# A helical minibinder for shikimate dehydrogenase

The target is an NADP-dependent shikimate dehydrogenase from Lachnospiraceae, an enzyme of the pathway that leads to the aromatic amino acids. The site combines a loop near its N terminus, exposed strand residues and a neighbouring helix.

Target sequence: MKRKEKKVGPMSACSKENFWEIDGRTGLFGLLGSPVEHSLSPAMHNEAFRLLGINARYLAFDLQKEDLPGALPVFRKMKLQGCNLTMPLKEAVIPLCDSISKEARLAHSVNTLVFRENGEIEGHSTDGKGFFRGLEAKGLALKGKKLSLLGLGGAGKAILSYGIGTELSEIEVLVRDAGKGKYEDFVERCEKESGRKISLKSLERDLEEACGSSDILVNASSVGMKEDRSLVEDSRWLHKGLFVADCIYHPLETKLLQQAKEQGLSYMNGLPMLFYQGAESFRLWTGKDFPEGEVYALLESKVKEREG

Starting binder, 66 residues: SEEAPKLILKIAEFFGQGKKVPLEKAAEAYKESNEIMKKFLESLLKQLFGMEEKDIQKVREAAAAS

Here is the predicted structure of the unmutated complex.
């Protein structure tokens, strides 16, 4: 029986009691982007390292796009074994990778680098898979289901790019600027890659019908993050069989999810997506899964502290 | 320079040993660092050693004086 091969070089062990000690064998991981001060990723990864006895640390580094080409050679010399990328670096890093995964190519976004021992840099995107792992954890089967995706920003593109490879029978995308050339090329590329037809419709005109005809409704827009608002004007649009997901996790319960709750529906906030995209990066680096109960509880606690 | 990454890694070892980083060592690493490495070093000093901006300013000043 063979162990799953790690993506990065060897990592030494440490005890939970001595986790904060750093020596010459301590692996280094990072989050690159700006701003990164309030990211929850360091807390998740460092707790996972601690619980699993892995001698590694995950730090956040505030970098602009202009810094990125010069930073990667430095990080290689410092033996950084992997990193996540967030805004504004997810696209800018692509030409600096020696290869990128299919998911990263389709999404045109890299949130994860693997620094190979041979010097190669692999780019990956874990956001889309993280979302769908979140749905699976909620017990949702995808086969035969119609998903309506609201918004085609970064999260929306990641979800669509991964979703075309799933057992969903139908995918529909709703955006504000449908028909204006902004999103059509991306949708066409996803259609070409998958052989699927993907409906691209108007948030302003088509949302009520989408709510009524879908099995899964996903808010991938920022609506509901800063204001107590929902794209859904009338909670009665949310029919009895609908599963409602919101990619927003701060607040944990958006107006959209309140509407779903009022209708007695199953729903998911953005916390599972955040958790599972991190778990996928961790697996790429270590070959191991997050200790889910403990790491998820930590993540949930930290989000609740910020809500006050 | 080629020396800055090595100096920065040795600074992290002070944290692992439960020691404070000497100002001279931090200043040396800072002086040898380009703009990007300086950002990395400052982040490391803040995150591992709990340095505040006033402490970082002392490092910058010591590096400039040497």
């Amino acid at each position: 029986m063979k162990r799953k091969e790690k993506k990065v070089g060897p990592m030494s062990a440490c005890s939970k009691e001595n986790f904060w000690e750093i020596d010459g064998r301590t692996g280094l991981f990072g989050l690159l982007g700006s701003p990164v001060e309030h990211s929850l990723s360091p807390a998740m990864h460092n707790e996972a390292f601690r619980l699993l006895g892995i001698n590694a640390r995950y730090l956040a580094f505030d970098l602009q796009k202009e810094d990125l080409p010069g930073a990667l050679p430095v990080f290689r010399k410092m033996k950084l074994q992997g990193c996540n990328l967030t805004m504004p670096l997810k696209e800018a890093v692509i030409p600096l990778c020696d290869s990128i995964s299919k998911e990263a190519r389709l999404a045109h976004s890299v949130n994860t680098l693997v620094f190979r021992e041979n010097g190669e840099i692999e780019g990956h995107s874990t956001d889309g898979k993280g979302f769908f792992r979140g749905l699976e954890a909620k017990g949702l089967a995808l086969k035969g289901k119609k998903l309506s995706l609201l918004g085609l920003g970064g999260a929306g593109k990641a979800i669509l790019s991964y979703g075309i490879g799933t057992e969903l029978s139908e995918i529909e995308v709703l955006v504000r600027d449908a028909g204006k050339g902004k999103y059509e090329d991306f949708v066409e590329r996803c259609e070409k890659e998958s052989g699927r037809k993907i409906s691209l419709k108007s948030l302003e005109r088509d949302l009520e019908e989408a709510c009524g005809s879908s099995d899964i409704l996903v808010n991938a827009s920022s609506v509901g993050m800063k204001e107590d608002r929902s794209l859904v004007e009338d909670s009665r649009w949310l029919h009895k069989g609908l599963f409602v997901a919101d990619c927003i996790y701060h607040p944990l319960e958006t107006k959209l999810l309140q509407q779903a709750k009022e209708q007695g529906l199953s729903y998911m906030n953005g916390l599972p997506m955040l958790f599972y995209q991190g778990a996928e990066s961790f697996r790429l680096w270590t070959g191991k899964d997050f200790p889910e109960g403990e790491v998820y509880a930590l993540l949930e606690s930290k989000v609740k502290e910020r809500e006050g | 320079s080629e020396e800055a990454p090595k100096l920065i890694l040795k600074i992290a070892e002070f944290f692992g040993q439960g020691k404070k980083v000497p100002l001279e060592k931090a200043a040396e690493a800072y002086k040898e660092s380009n703009e990007i490495m300086k950002k990395f070093l400052e982040s490391l000093l803040k995150q591992l050693f709990g340095m505040e901006e006033k402490d970082i300013q002392k490092v910058r000043e010591a590096a400039a004086a040497s």

The binder approaches with helices 1 and 3. Helix 1 reaches the target's Ile22 and Met78, while helix 3 runs from the target's Leu59 and Phe61 across to Asp67, Val74 and Phe75.

All structures and changes in binding described here come from computation, not experiment. Each mutant is compared with the parent, meaning the best design up to that point.

## Helix 3 along the strand

Gln47His ranks lower than the parent. The binder's glutamine lies against the target's Leu59 and hydrogen-bonds to the backbone of Ala60, whereas the histidine mutant cannot be placed reliably. A shorter, stiffer side chain may be unable to reach that backbone.

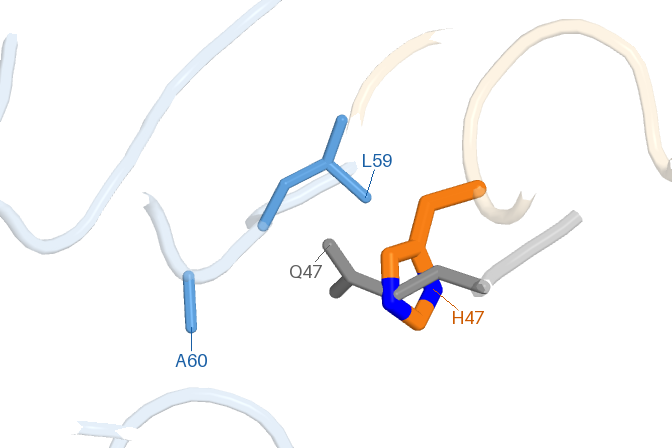
Gln47His beside the target's Leu59 and Ala60, with the old side chain in gray, the new one in orange and target residues in blue. Dashes in these pictures mark polar contacts in a single prediction; the text goes by what most predictions agree on, which may be fewer bonds.

Ser43Leu also ranks lower. The serine sits against the target's Phe61, and with leucine there the binding mode becomes uncertain. Although leucine is a reasonable partner for an aromatic ring, the helix probably passes too close to the strand to accommodate it.

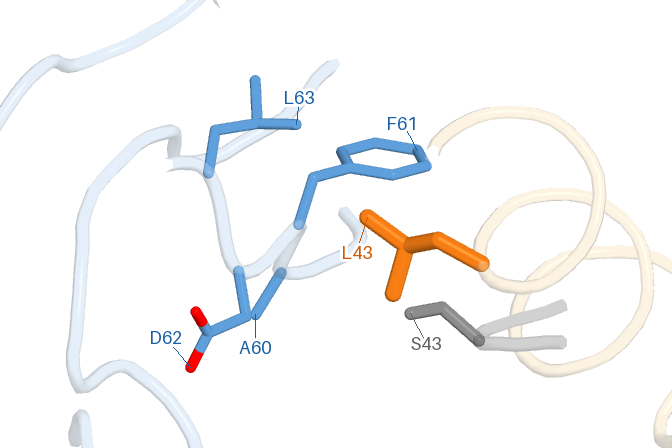
Ser43Leu with target residues Ala60 through Leu63.

## Helix 1 and the rim of the site

With Ala12Asn, the ranking is essentially unchanged. Asparagine turns the alanine's glancing contact with the target's Ile22 into a fuller one, while the binder's Pro5 loses touch with the target's Lys77. Extra contact with Ile22 seems to buy little, and the parent stays.

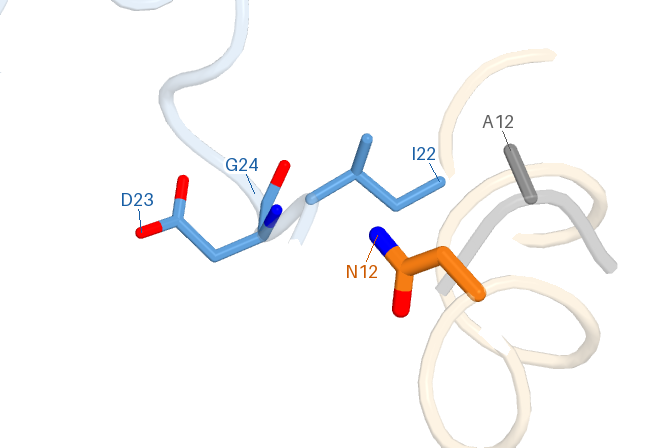
Ala12Asn near the target's Ile22, Asp23 and Gly24.

Ala12Met + Phe15Tyr + Ser43Arg ranks lower. In the parent, Ala12 grazes the target's Ile22, Phe15 rests on its Trp20 and Ile22, and Ser43 meets its Phe61. The mutant yields no dependable complex. Crowding at position 43 would fit the leucine result, but the other edits could also contribute.

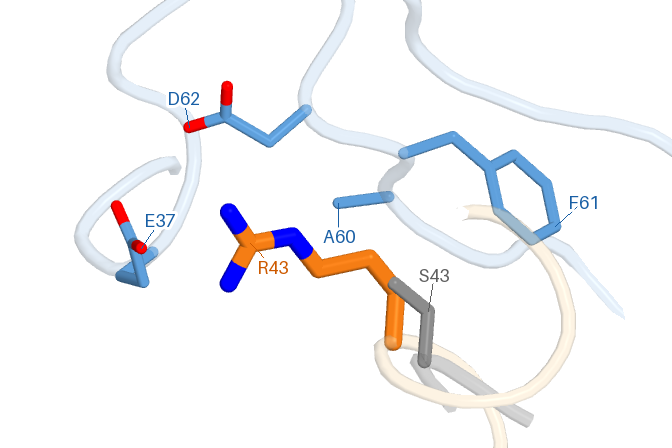
Ser43Arg among the target's Glu37, Ala60, Phe61 and Asp62.

Pro5Lys + Gln17Tyr + Leu48Gln falls below the parent, again without a trustworthy placement. Pro5 had touched the target's Lys77 and Met78, Leu48 had covered its Ile22, and Gln17 had no regular partner. Putting lysine near lysine and a polar amide against isoleucine are both plausible costs.

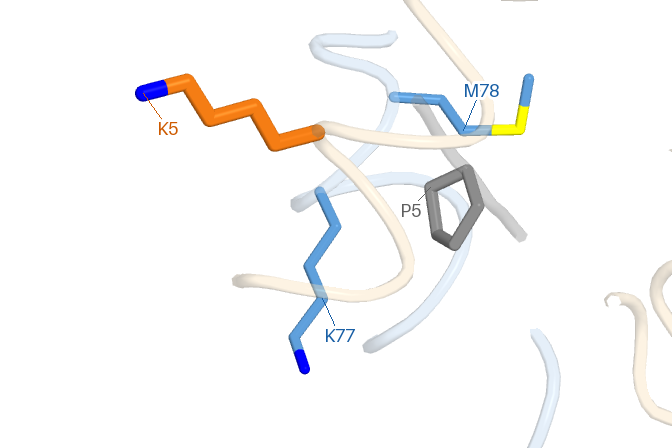
Pro5Lys overlaid on the parent's pose, next to the target's Lys77 and Met78.

Ile36Glu + Met37Gln + Lys39Gln ranks lower too. The parent's Ile36 lies over the target's Asp67, Gly70 and Ala71, Met37 touches its Val74, and Lys39 forms a salt bridge with Asp67. The mutant's position is unresolved, but it swaps hydrophobic side chains for polar ones and offers Asp67 an acid while removing its positive partner. Any of these could hurt.

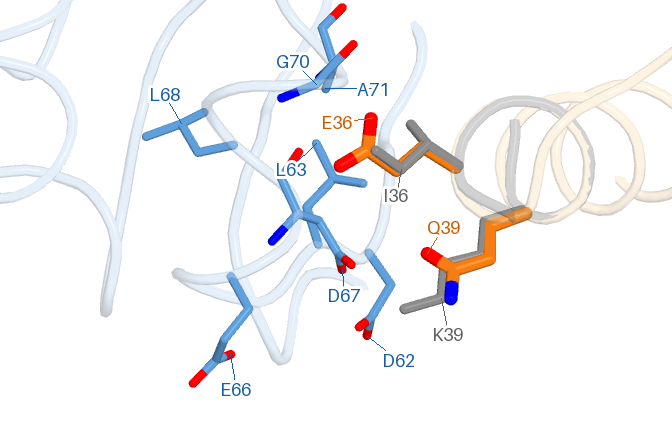
Ile36Glu and Lys39Gln overlaid on the parent's pose, around the target's Leu63, Asp67, Gly70 and Ala71.

## The target's loop and the contacts flanking it

Leu9Met + Ala12Phe ranks about level with the parent and is not kept. Phenylalanine leans on the target's Ile22, but methionine fails to hold the contact that Leu9 made with the target's Met78. The effects may cancel, or both may be small.

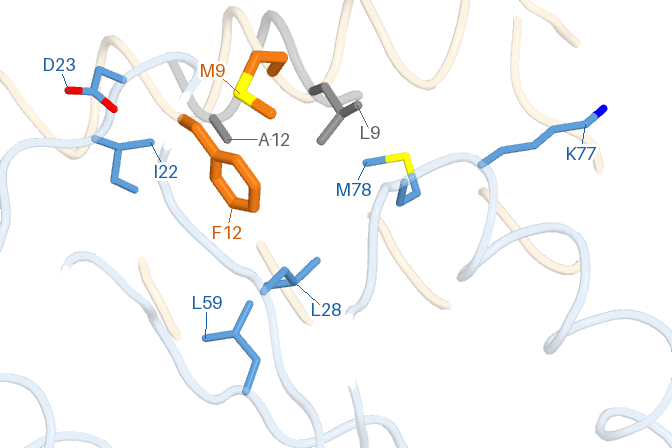
Leu9Met and Ala12Phe with the target's Ile22, Leu28, Lys77 and Met78.

Ala12Lys ranks higher and becomes the parent. Where alanine only brushed the target's Ile22, lysine extends along its Thr26 and Leu28 and hydrogen-bonds to the backbone of Gly24 and Thr26. The likely advantage over asparagine and phenylalanine is a long, flexible chain that delivers an amine to the loop's carbonyls.

The surroundings adjust as well. The binder's Glu13 meets the target's Gly24, Phe40 reaches its Leu80, and Gln17 makes a main-chain hydrogen bond with its Ile22, while Phe15 leaves Ile22.

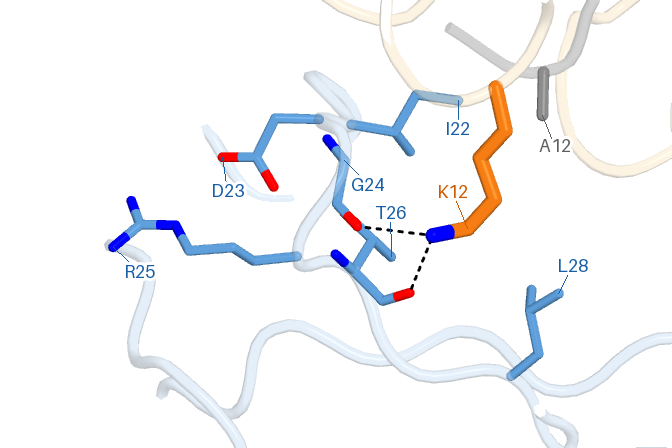
Ala12Lys with the target's Ile22 through Thr26 and Leu28.

Leu9Arg + Ser43Thr ranks higher still, and both edits carry forward. Arginine exchanges leucine's contact with the target's Met78 for a hydrogen bond to the backbone of Lys77. In this parent, Ser43 touches the target's Phe61 and bonds to the Ala60 backbone. Threonine gives up that bond but covers Leu59 as well as Phe61, suggesting room for an added methyl group.

The binder's Ile36 and Phe40 also pick up the target's Gly70 and Val74, respectively, while the Gln17 main-chain bond disappears. Neither edit can be credited separately.

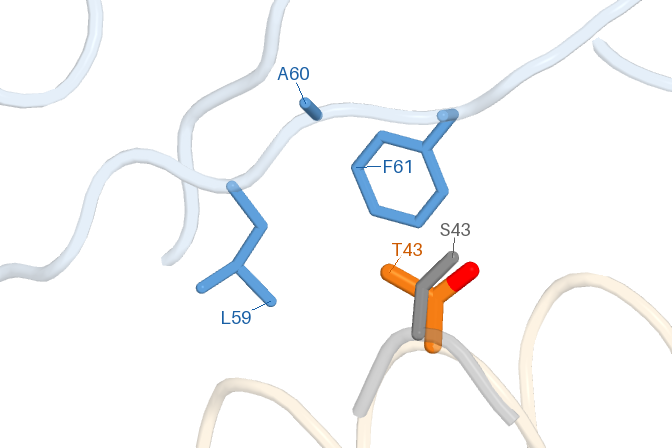
Ser43Thr against the target's Leu59, Ala60 and Phe61.

Gly16Leu + Lys39Tyr + Phe49Leu ranks far lower. Tyrosine lies against the target's Phe61, Asp62 and Leu63 and bonds to the Asp62 backbone, but the salt bridge to Asp67 is gone. Leu16 presses on the target's Asp23, which glycine had only skimmed. Leu49 loses phenylalanine's faint contact with the target's Ile22, and the binder's Lys12 no longer rests on the target's Thr26. The new contacts evidently do not compensate, perhaps because Asp67 is unpaired or the loop is crowded.

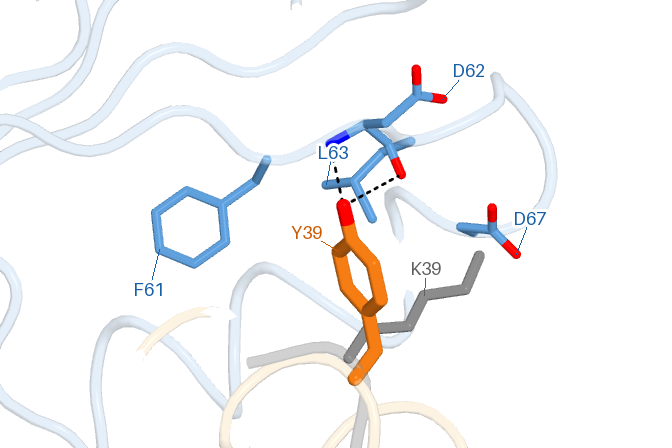
Lys39Tyr with the target's Phe61, Asp62, Leu63 and Asp67.

For Ile8Tyr + Lys12Arg + Ile36Val, the ranking drops. Tyrosine keeps isoleucine's contact with the target's Met78. Arginine still bonds to the target's Thr26 backbone but loses lysine's close fit against that residue. Valine touches only the target's Ala71, where Ile36 also spanned Asp67, Gly70 and Val74. The binder's Arg9 loses its backbone bond too, and Phe40 leaves the target's Val74. Conservative-looking edits seem to have loosened the interface in several places.

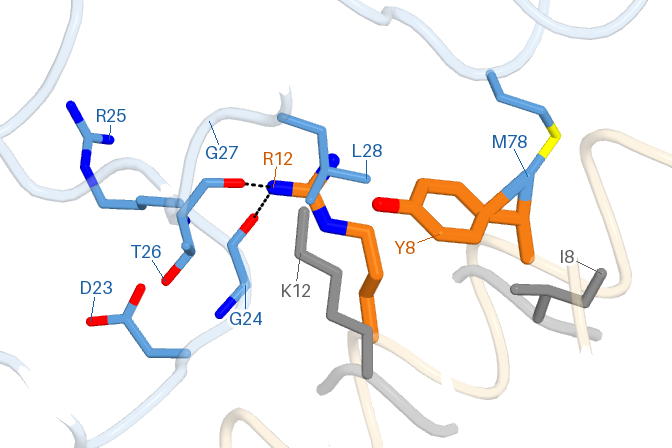
Ile8Tyr and Lys12Arg with the target's Gly24, Thr26, Leu28 and Met78.

## Around Asp67 and the ends of helix 1

Phe14Asp + Glu35Lys + Lys39Leu ranks higher and is the new parent. Lys35 takes over the salt bridge to the target's Asp67 from one helical turn away, where glutamate had no steady partner. Leu39 now lies against the target's Leu63. Unlike the Tyr39 mutant, this one adds a hydrophobic contact while keeping the charge pair, which may explain the difference.

Position 14 stays clear of the target. Elsewhere, the binder's Leu44 gains the target's Leu28, and Phe40 slips off its Val74.

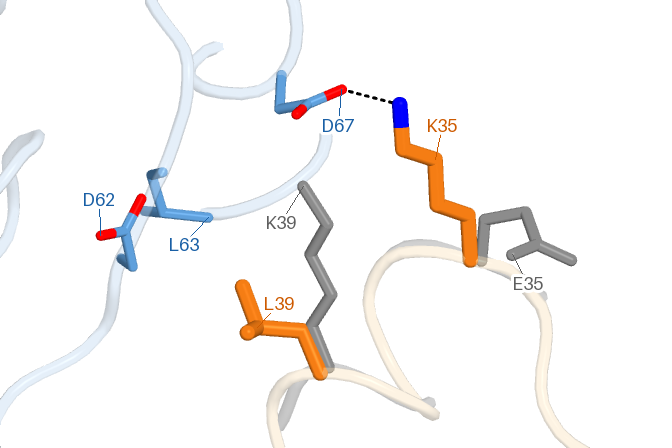
Glu35Lys and Lys39Leu near the target's Asp62, Leu63 and Asp67.

Pro5Ile + Glu13Gln + Lys20Glu moves up the ranking, and all three edits stay. Isoleucine settles against the target's Lys77 and Met78, which proline only grazes in this parent. Position 13 remains in light contact with the target's Gly24, and position 20 has no partner either way. The binder's Ile36 gains the target's Phe75, while Met37 loses its Met78. Better hydrophobic cover at position 5 is the most visible explanation, though it is not isolated.

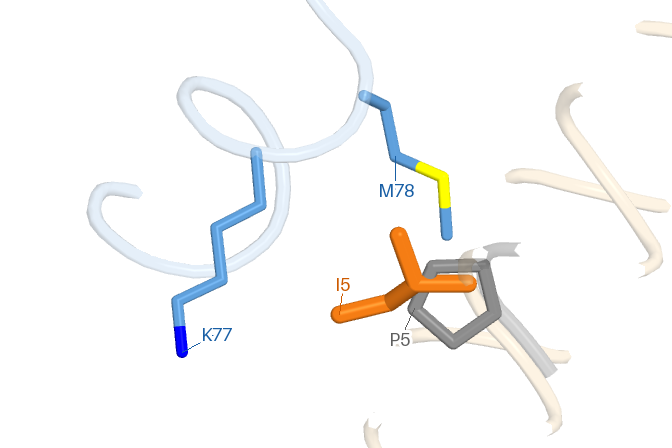
Pro5Ile beside the target's Lys77 and Met78.

Phe15Leu + Gln17Asp + Ala26Met ranks higher and replaces the parent. The binder shifts on the target. Gln17 had touched the target's Asp23 and, in this parent, made a main-chain bond with Ile22. Asp17 instead bonds to the Gly24 backbone, plausibly accepting from its NH. The binder's Lys12 comes off the side of the target's Thr26, and Gly16 loses a main-chain bond to its Ile22. Binder positions 15 and 26 make no lasting target contact before or after, so the contacts do not fully explain the gain.

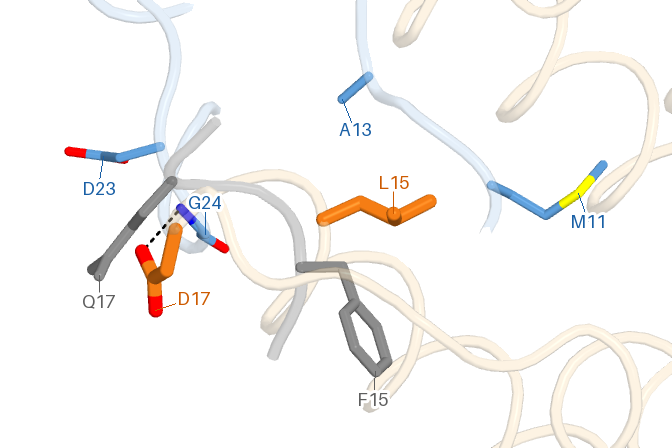
Phe15Leu and Gln17Asp, with the old binder overlaid on the new pose, near the target's Met11, Ala13, Asp23 and Gly24.

Gly16Ile + Lys35Asn ranks far lower. Isoleucine pushes against the target's Ile22 and Asp23, where glycine left space, and asparagine loses Lys35's contact and salt bridge with Asp67. The binder moves, and its Lys12 loses the backbone bonds to the target's Gly24 and Thr26. Arg9 trades the target's Lys79 for a bond to the Lys77 backbone. Both mutants with large drops enlarge Gly16 and remove the Asp67 salt bridge, so these possible causes remain entangled.

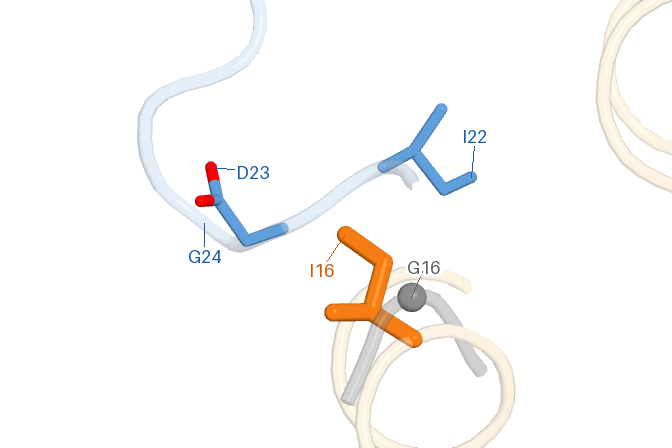
Gly16Ile next to the target's Ile22, Asp23 and Gly24.

## The whole interface

The best design is the parent produced by Phe15Leu + Gln17Asp + Ala26Met. It ranks far higher than the start, and its interface is predicted with confidence.

Final binder: SEEAIKLIRKIKQDLGDGKEVPLEKMAEAYKESNKIMKLFLETLLKQLFGMEEKDIQKVREAAAAS

It also carries Pro5Ile, Leu9Arg, Ala12Lys, Glu13Gln, Phe14Asp, Lys20Glu, Glu35Lys, Lys39Leu and Ser43Thr. In this model, the binder's Glu2 pairs with the target's Lys77. Arg9 lies against the target's Met78 and Lys79, an arrangement that brings like charges close.

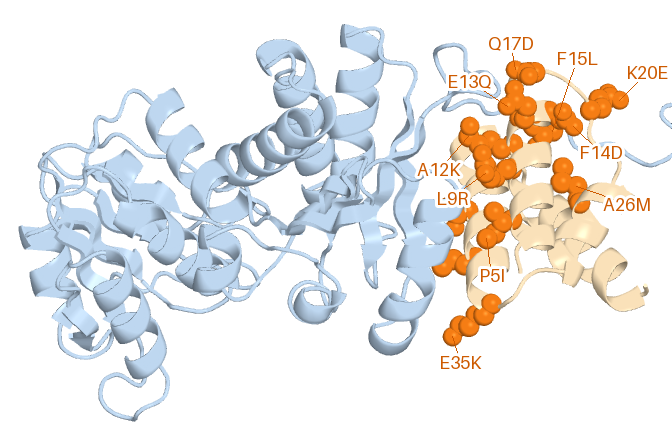
The final complex, with the target in pale blue, the binder in pale orange and side chains that differ from the start as orange spheres.

## What this target wants

The predictions favor a hydrophobic centre with well-placed polar groups around it. The binder's Phe40 covers the target's Leu28, Phe61, Phe75 and Met78, although it is never edited here. Ile36 and Met37 meet the target's helix, Ile5 and Ile8 cover its Met78, Leu39 meets its Leu63, and Leu48 and Phe49 rest on its Ile22.

At the rim, the clearest predicted preference is lysine at binder position 12, reaching the backbone of the target's Gly24 and Thr26. Asp17 complements it at the same loop. Along the strand, the models favor Gln47 and a small side chain such as threonine at 43. The target's Asp67 appears to want a positive partner, which can come from binder position 35 or 39.

The predictions argue against histidine at binder position 47 and bulk at 43. More tentatively, since the evidence comes from combined edits, they disfavor enlarging Gly16, shortening Ile36, making the hydrophobic contacts polar and leaving the target's Asp67 unpaired.